Designing a minibinder against a Mesoplasma florum nuclease

The binder covers a mostly helical surface of the putative pre-16S rRNA nuclease from Mesoplasma florum, where aromatic and other nonpolar side chains lie among many acidic ones, with a loop along one edge.

Target sequence: MSNILGLDVGSKTIGLASSTGNVAKKEINLKFEEWNFEEGVSLLTEFIKDKSFDTFVFGYPKNMNGSIGERAEMVDYFIEGFMVYNPEIKEEQIIRIDERRTTKMAKSIMIEAGLSRQKQKENKDTLAAQLILETYLEKIKK

Starting binder, 87 residues: MTLEEAVREFILDPEVYELGMAAYRFADAVVTKEDIPEEFYEFQKLARGSSKETKRDLREFLEFTLRKGLFPKEEFAIQVAIRVLAH

All structures and binding changes described here come from a computational model, and none has been observed in an experiment. Each variant mutates the binder and is compared with the current lead, the best design so far, which is initially the starting binder.

1. What happens on mutating lysine 33 to histidine and arginine 83 to valine? The pair is predicted to be very harmful. In the lead, loop residue Lys33 forms a salt bridge with target Glu33, while Arg83 in helix 5 bridges to target Glu80 and Glu91. The variant cannot be placed reliably, but losing positive charge beside an acidic surface is a plausible cause.

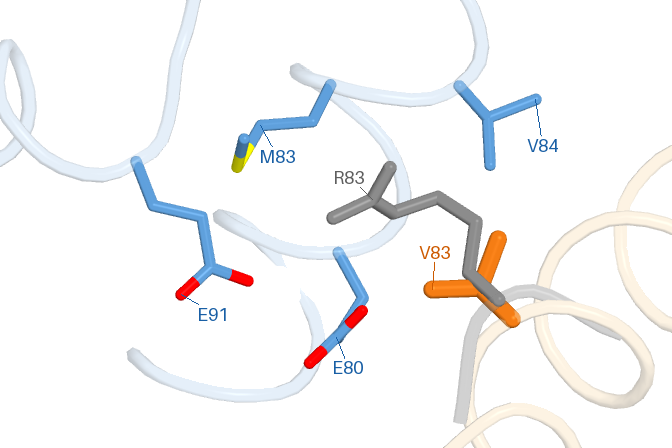
Arginine 83 to valine near target Glu80 and Glu91, with the old side chain gray, the new one orange and target residues blue. The close-ups each come from a single predicted structure, whose polar contacts are dashed; the description keeps to bonds found in a majority of the models.

2. What about glutamine 79 to phenylalanine with arginine 83 to tyrosine? This is a much poorer predicted binder, with no dependable binding geometry. Both original helix 5 residues touch target Val84, and Arg83 also meets target Met83. Aromatic rings might suit those nonpolar neighbors, but cannot replace the arginine's salt bridges.

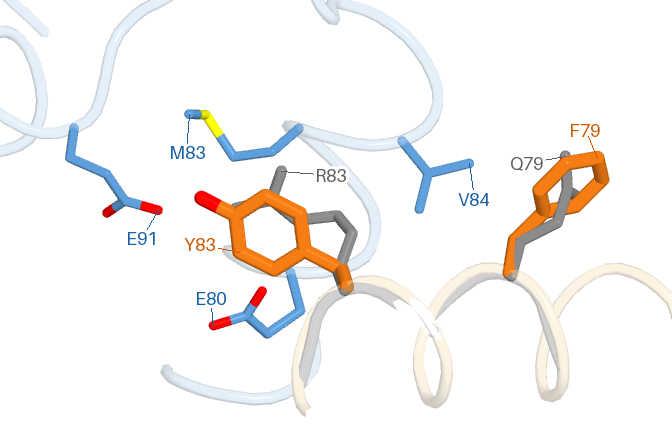
Glutamine 79 to phenylalanine and arginine 83 to tyrosine, overlaid on the earlier pose beside target Glu80, Met83, Val84 and Glu91.

3. How does proline 37 to glutamate fare? It is predicted to be harmful. Pro37, in helix 3, rests against target Trp35 and Glu70. The new contacts are uncertain, though glutamate would replace a compact nonpolar ring with a negative charge beside an acidic residue.

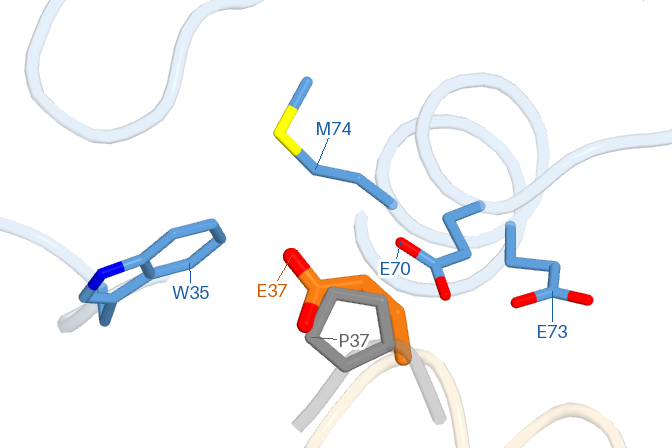
Proline 37 to glutamate, with target Trp35, Glu70, Glu73 and Met74.

4. What if proline 37 goes to lysine and phenylalanine 76 to isoleucine? The result is a far poorer predicted binder whose placement is unresolved. In the lead, Phe76 of helix 5 nestles among target Phe37, Glu38, Tyr77, Gly81 and Tyr85. Isoleucine may fill this aromatic site less well, although the loss of proline could also be responsible.

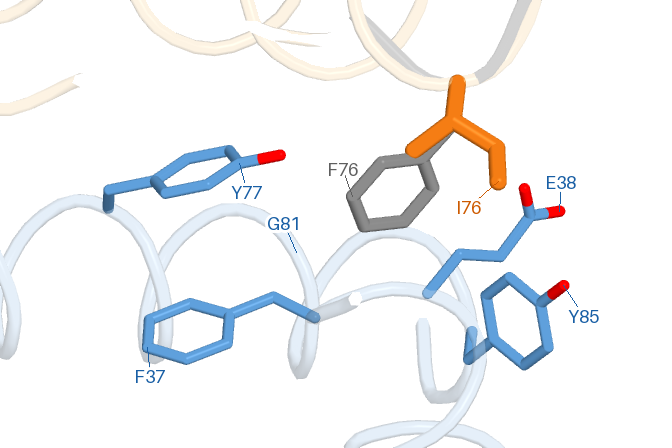
Phenylalanine 76 to isoleucine, overlaid on the earlier pose among target Phe37, Tyr77 and Tyr85.

5. What does valine 80 to leucine do? It is predicted to be very harmful. Val80, in helix 5, sits against target Tyr77 and Glu80. The model finds no convincing arrangement for the variant, perhaps because the longer side chain does not fit there.

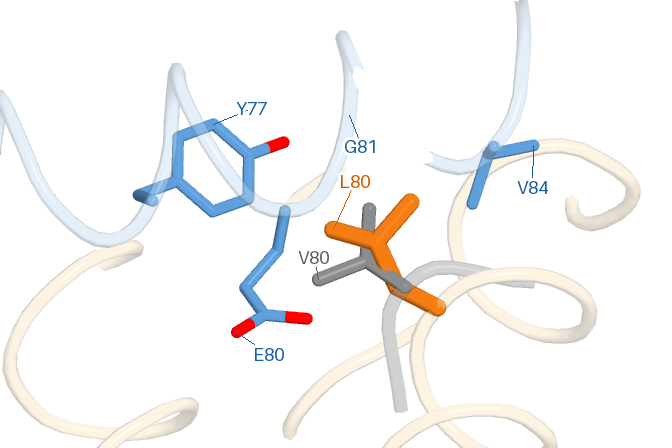
Valine 80 to leucine, with target Tyr77, Glu80, Gly81 and Val84.

6. What comes of phenylalanine 26 to leucine with lysine 73 to glutamine? This is a much better predicted binder and becomes the current lead. In helix 2, Leu26 only grazes target Tyr77, where Phe26 rested, and binder Val30 now meets that ring. Binder Lys33 trades its salt bridge for packing against target Glu33 and Trp35. Position 73, in helix 5, has no lasting target contact before or after. These shifts do not clearly explain the gain, and neither mutation can be credited alone.

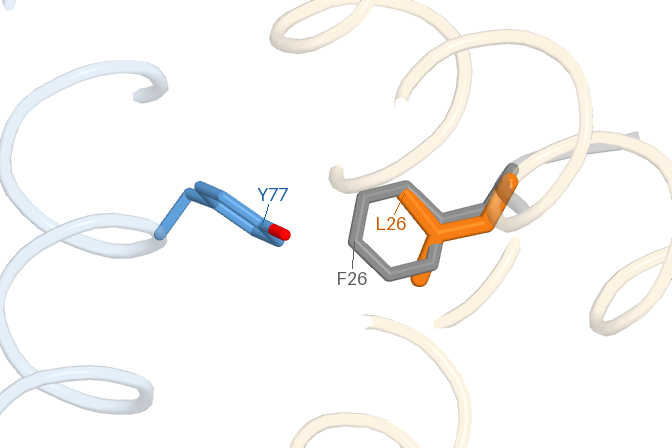
Phenylalanine 26 to leucine beside target Tyr77.

7. How does proline 37 to glutamate fare in this new lead? It is predicted to be very harmful, leaving no trustworthy model of the complex. Here Pro37 touches target Glu73 and Met74 as well as Trp35 and Glu70, so a glutamate would probably face repulsion from the neighboring acids.

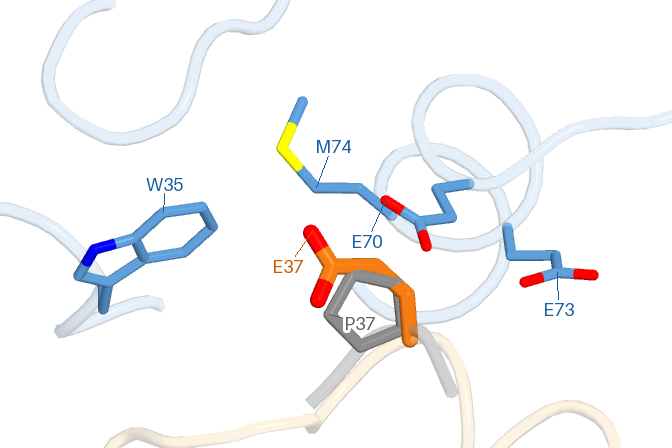
Proline 37 to glutamate among target Trp35, Glu70, Glu73 and Met74.

8. What about valine 30 to methionine with isoleucine 36 to alanine? The variant is a much poorer predicted binder, and its contacts are unclear. The lead's Val30 and Ile36, the latter in helix 3, both touch target Tyr77, and Ile36 also reaches target Phe37. Alanine may leave a gap, while methionine may crowd the tyrosine.

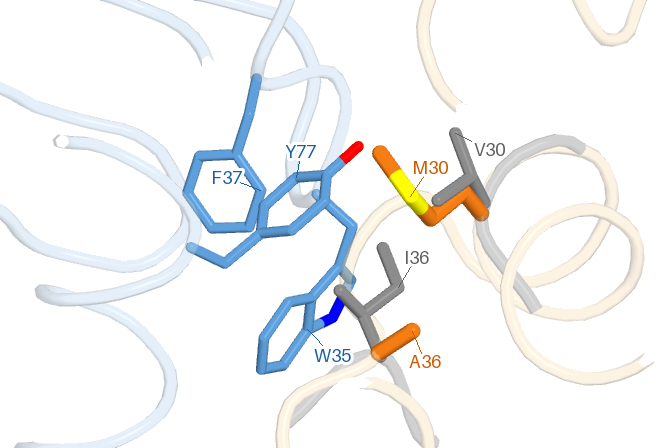
Valine 30 to methionine and isoleucine 36 to alanine, overlaid on the earlier pose near target Trp35, Phe37 and Tyr77.

9. What follows from lysine 33 to isoleucine and glutamine 79 to tryptophan? Together they are predicted to be very harmful. The lead's Lys33 lies along target loop residues Glu33, Trp35 and Asn36, while Gln79 touches target Val84. No reliable complex emerges, and flexible polar side chains may suit these sites better than branched or bulky nonpolar ones.

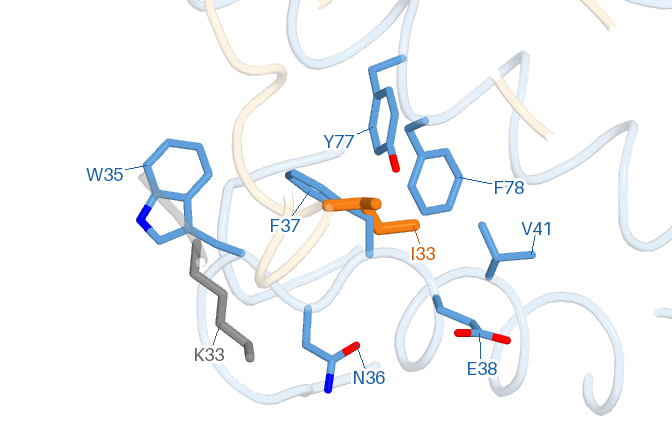
Lysine 33 to isoleucine, overlaid on the earlier pose near target Trp35, Asn36 and Phe37.

10. What is the effect of proline 37 to asparagine? It gives a much poorer predicted binder. Asn37 makes a hydrogen bond to the backbone of target Glu70 and still touches Met74, but loses the proline's contacts with target Trp35 and Glu73. Since asparagine is neutral, proline's shape or rigidity seems to matter beyond simply avoiding charge.

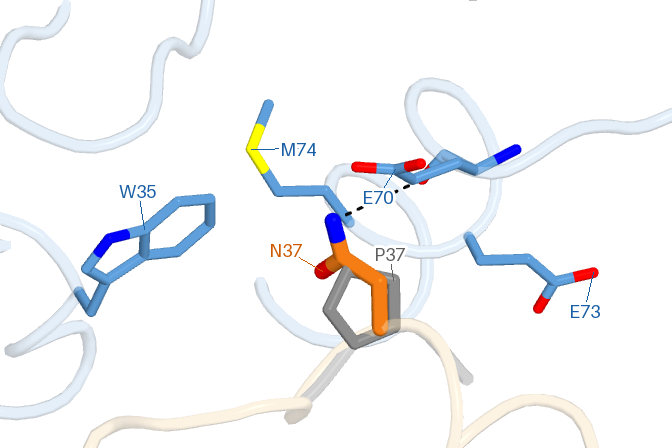
Proline 37 to asparagine, with target Trp35, Glu70, Glu73 and Met74.

11. How about phenylalanine 76 to tyrosine? This mutation is predicted to be harmful. Tyr76 keeps the contacts with target Glu38, Tyr77, Gly81 and Tyr85 but loses target Phe37. The added hydroxyl may be hard to accommodate in this largely nonpolar site.

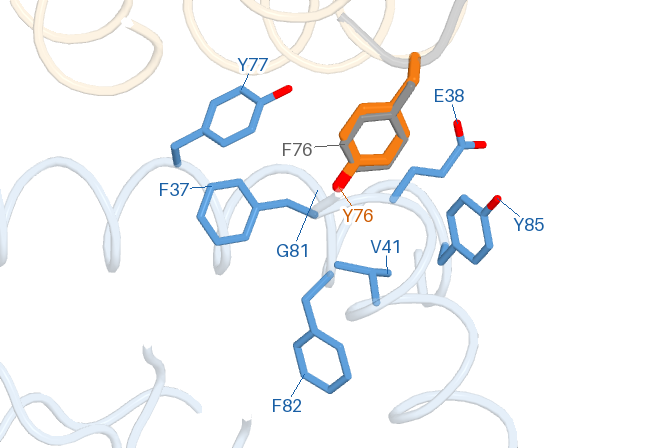
Phenylalanine 76 to tyrosine among target Phe37, Glu38, Tyr77, Gly81 and Tyr85.

12. What do glutamate 39 to arginine and glutamine 79 to lysine do together? They yield a poorer predicted binder. Position 39, in helix 3, makes no persistent target contact in either form, and Lys79 touches target Val84 as glutamine does. The contacts do not explain the decline, though neither new charge finds a salt bridge on the target.

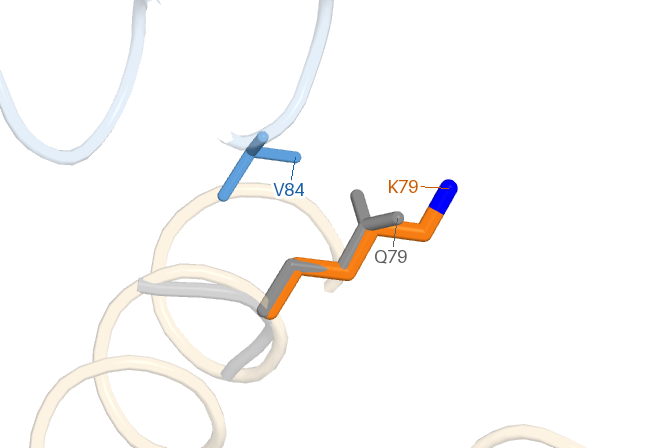
Glutamine 79 to lysine beside target Val84.

13. What does valine 30 to methionine do alone? It is predicted to be very harmful, even with binder Ile36 intact. The variant has no well-defined position on the target. Compact valine apparently fits against target Tyr77 in a way that long, flexible methionine does not.

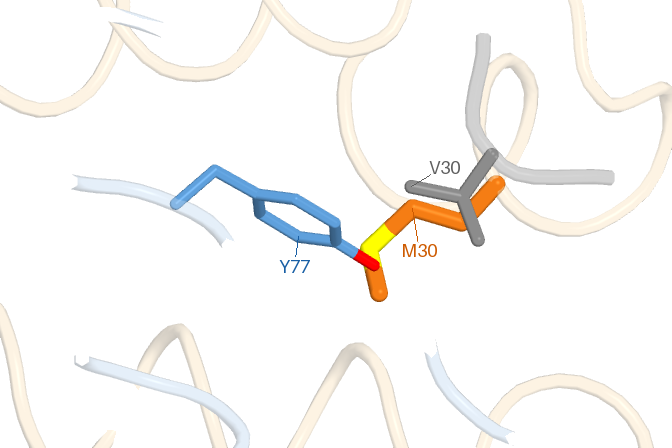
Valine 30 to methionine beside target Tyr77.

14. How does valine 80 to isoleucine turn out? The variant is a much poorer predicted binder. Ile80 retains contact with target Tyr77 and Glu80 and also reaches Gly81. Taken with the leucine result, this suggests that the extra carbon crowds a space that valine already fills.

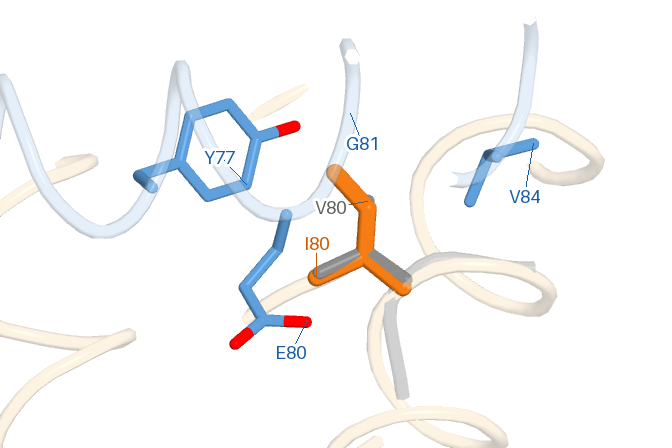
Valine 80 to isoleucine, with target Tyr77, Glu80, Gly81 and Val84.

15. What happens with glutamine 44 to arginine? It is predicted to be helpful, and the variant becomes the current lead. Gln44, in helix 3, has no regular partner on the target, whereas Arg44 forms salt bridges with target Glu73 and Asp76 and lies against the latter. Its length and positive charge likely let it engage acids that glutamine leaves unused.

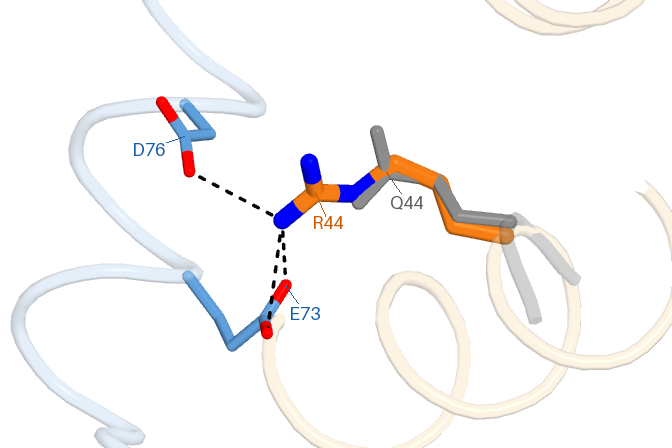
Glutamine 44 to arginine, with target Glu73 and Asp76.

16. What about phenylalanine 40 to isoleucine? This is predicted to be harmful. Phe40, in helix 3, covers target Asp76 and Tyr77, while Ile40 meets target Phe37, Met74 and Tyr77. Contacts appear elsewhere, including a salt bridge from binder Lys33 to target Glu33, but Lys33 leaves target Trp35 and Asn36, and binder Val30 leaves target Tyr77. The smaller side chain may let the binder settle less favorably.

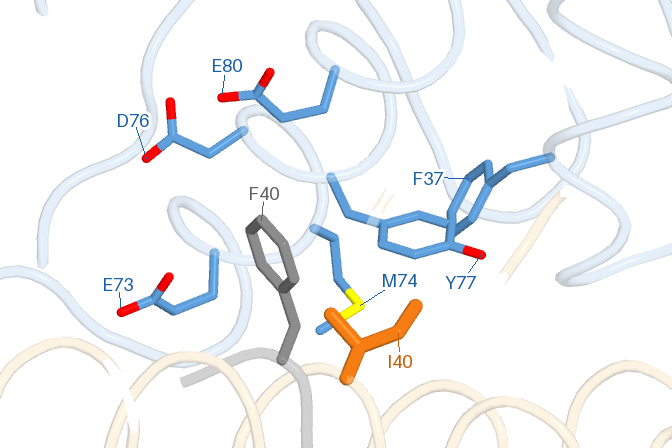
Phenylalanine 40 to isoleucine near target Phe37, Met74, Asp76 and Tyr77.

17. What results from leucine 26 to phenylalanine with tyrosine 41 to histidine? The pair is predicted to be harmless, with essentially no gain, so the lead is unchanged. Phe26 regains fuller contact with target Tyr77, and His41 in helix 3 keeps the tyrosine's contact with target Glu73 while adding a hydrogen bond. Binder Ile36 shifts from target Phe37 to Trp35, and binder Lys33 loses target Glu33. The two mutations may each matter little, or they may cancel.

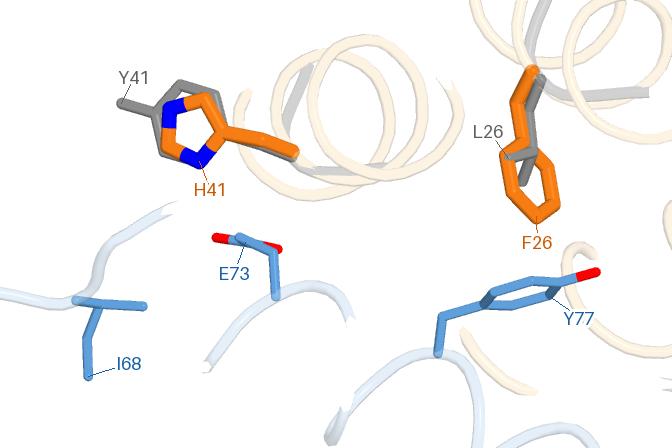
Leucine 26 to phenylalanine and tyrosine 41 to histidine, with target Ile68, Glu73 and Tyr77.

The best design overall is variant 15, a much better predicted binder than the start, with a confidently modelled interface. It carries phenylalanine 26 to leucine, glutamine 44 to arginine and lysine 73 to glutamine.

Final sequence: MTLEEAVREFILDPEVYELGMAAYRLADAVVTKEDIPEEFYEFRKLARGSSKETKRDLREFLEFTLRKGLFPQEEFAIQVAIRVLAH

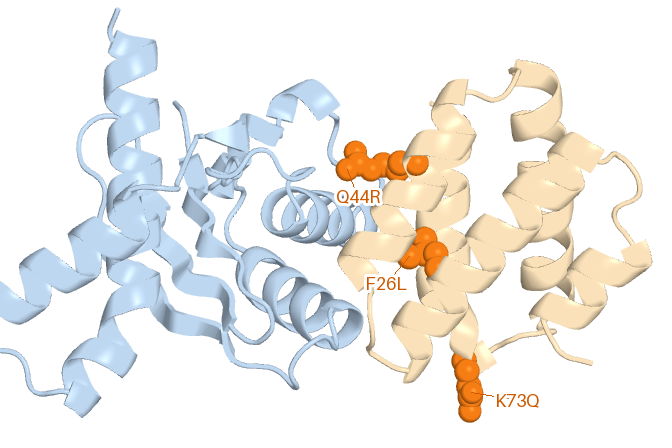
The whole final complex, with the target pale blue, the binder pale orange and side chains that differ from the start as orange spheres.

Against this target, the predictions favor closely fitted nonpolar side chains around target Tyr77: valines at binder positions 30 and 80, phenylalanines at 40 and 76, and probably isoleucine at 36. They also favor proline at 37, against target Trp35 and Glu70. Positive charge looks useful where it reaches acidic partners, with binder Arg44 meeting target Glu73 and Asp76, and binder Arg83 meeting target Glu80 and Glu91. The case for keeping binder Arg83, Lys33 and Gln79 rests on paired mutations, as does the gain from Leu26 with Gln73.

The predictions argue against enlarging binder residues 30 or 80, replacing Pro37, removing the ring at 40 or adding a hydroxyl at 76. Nor do they reward the added positive charges that form no salt bridge, however acidic the target's surface.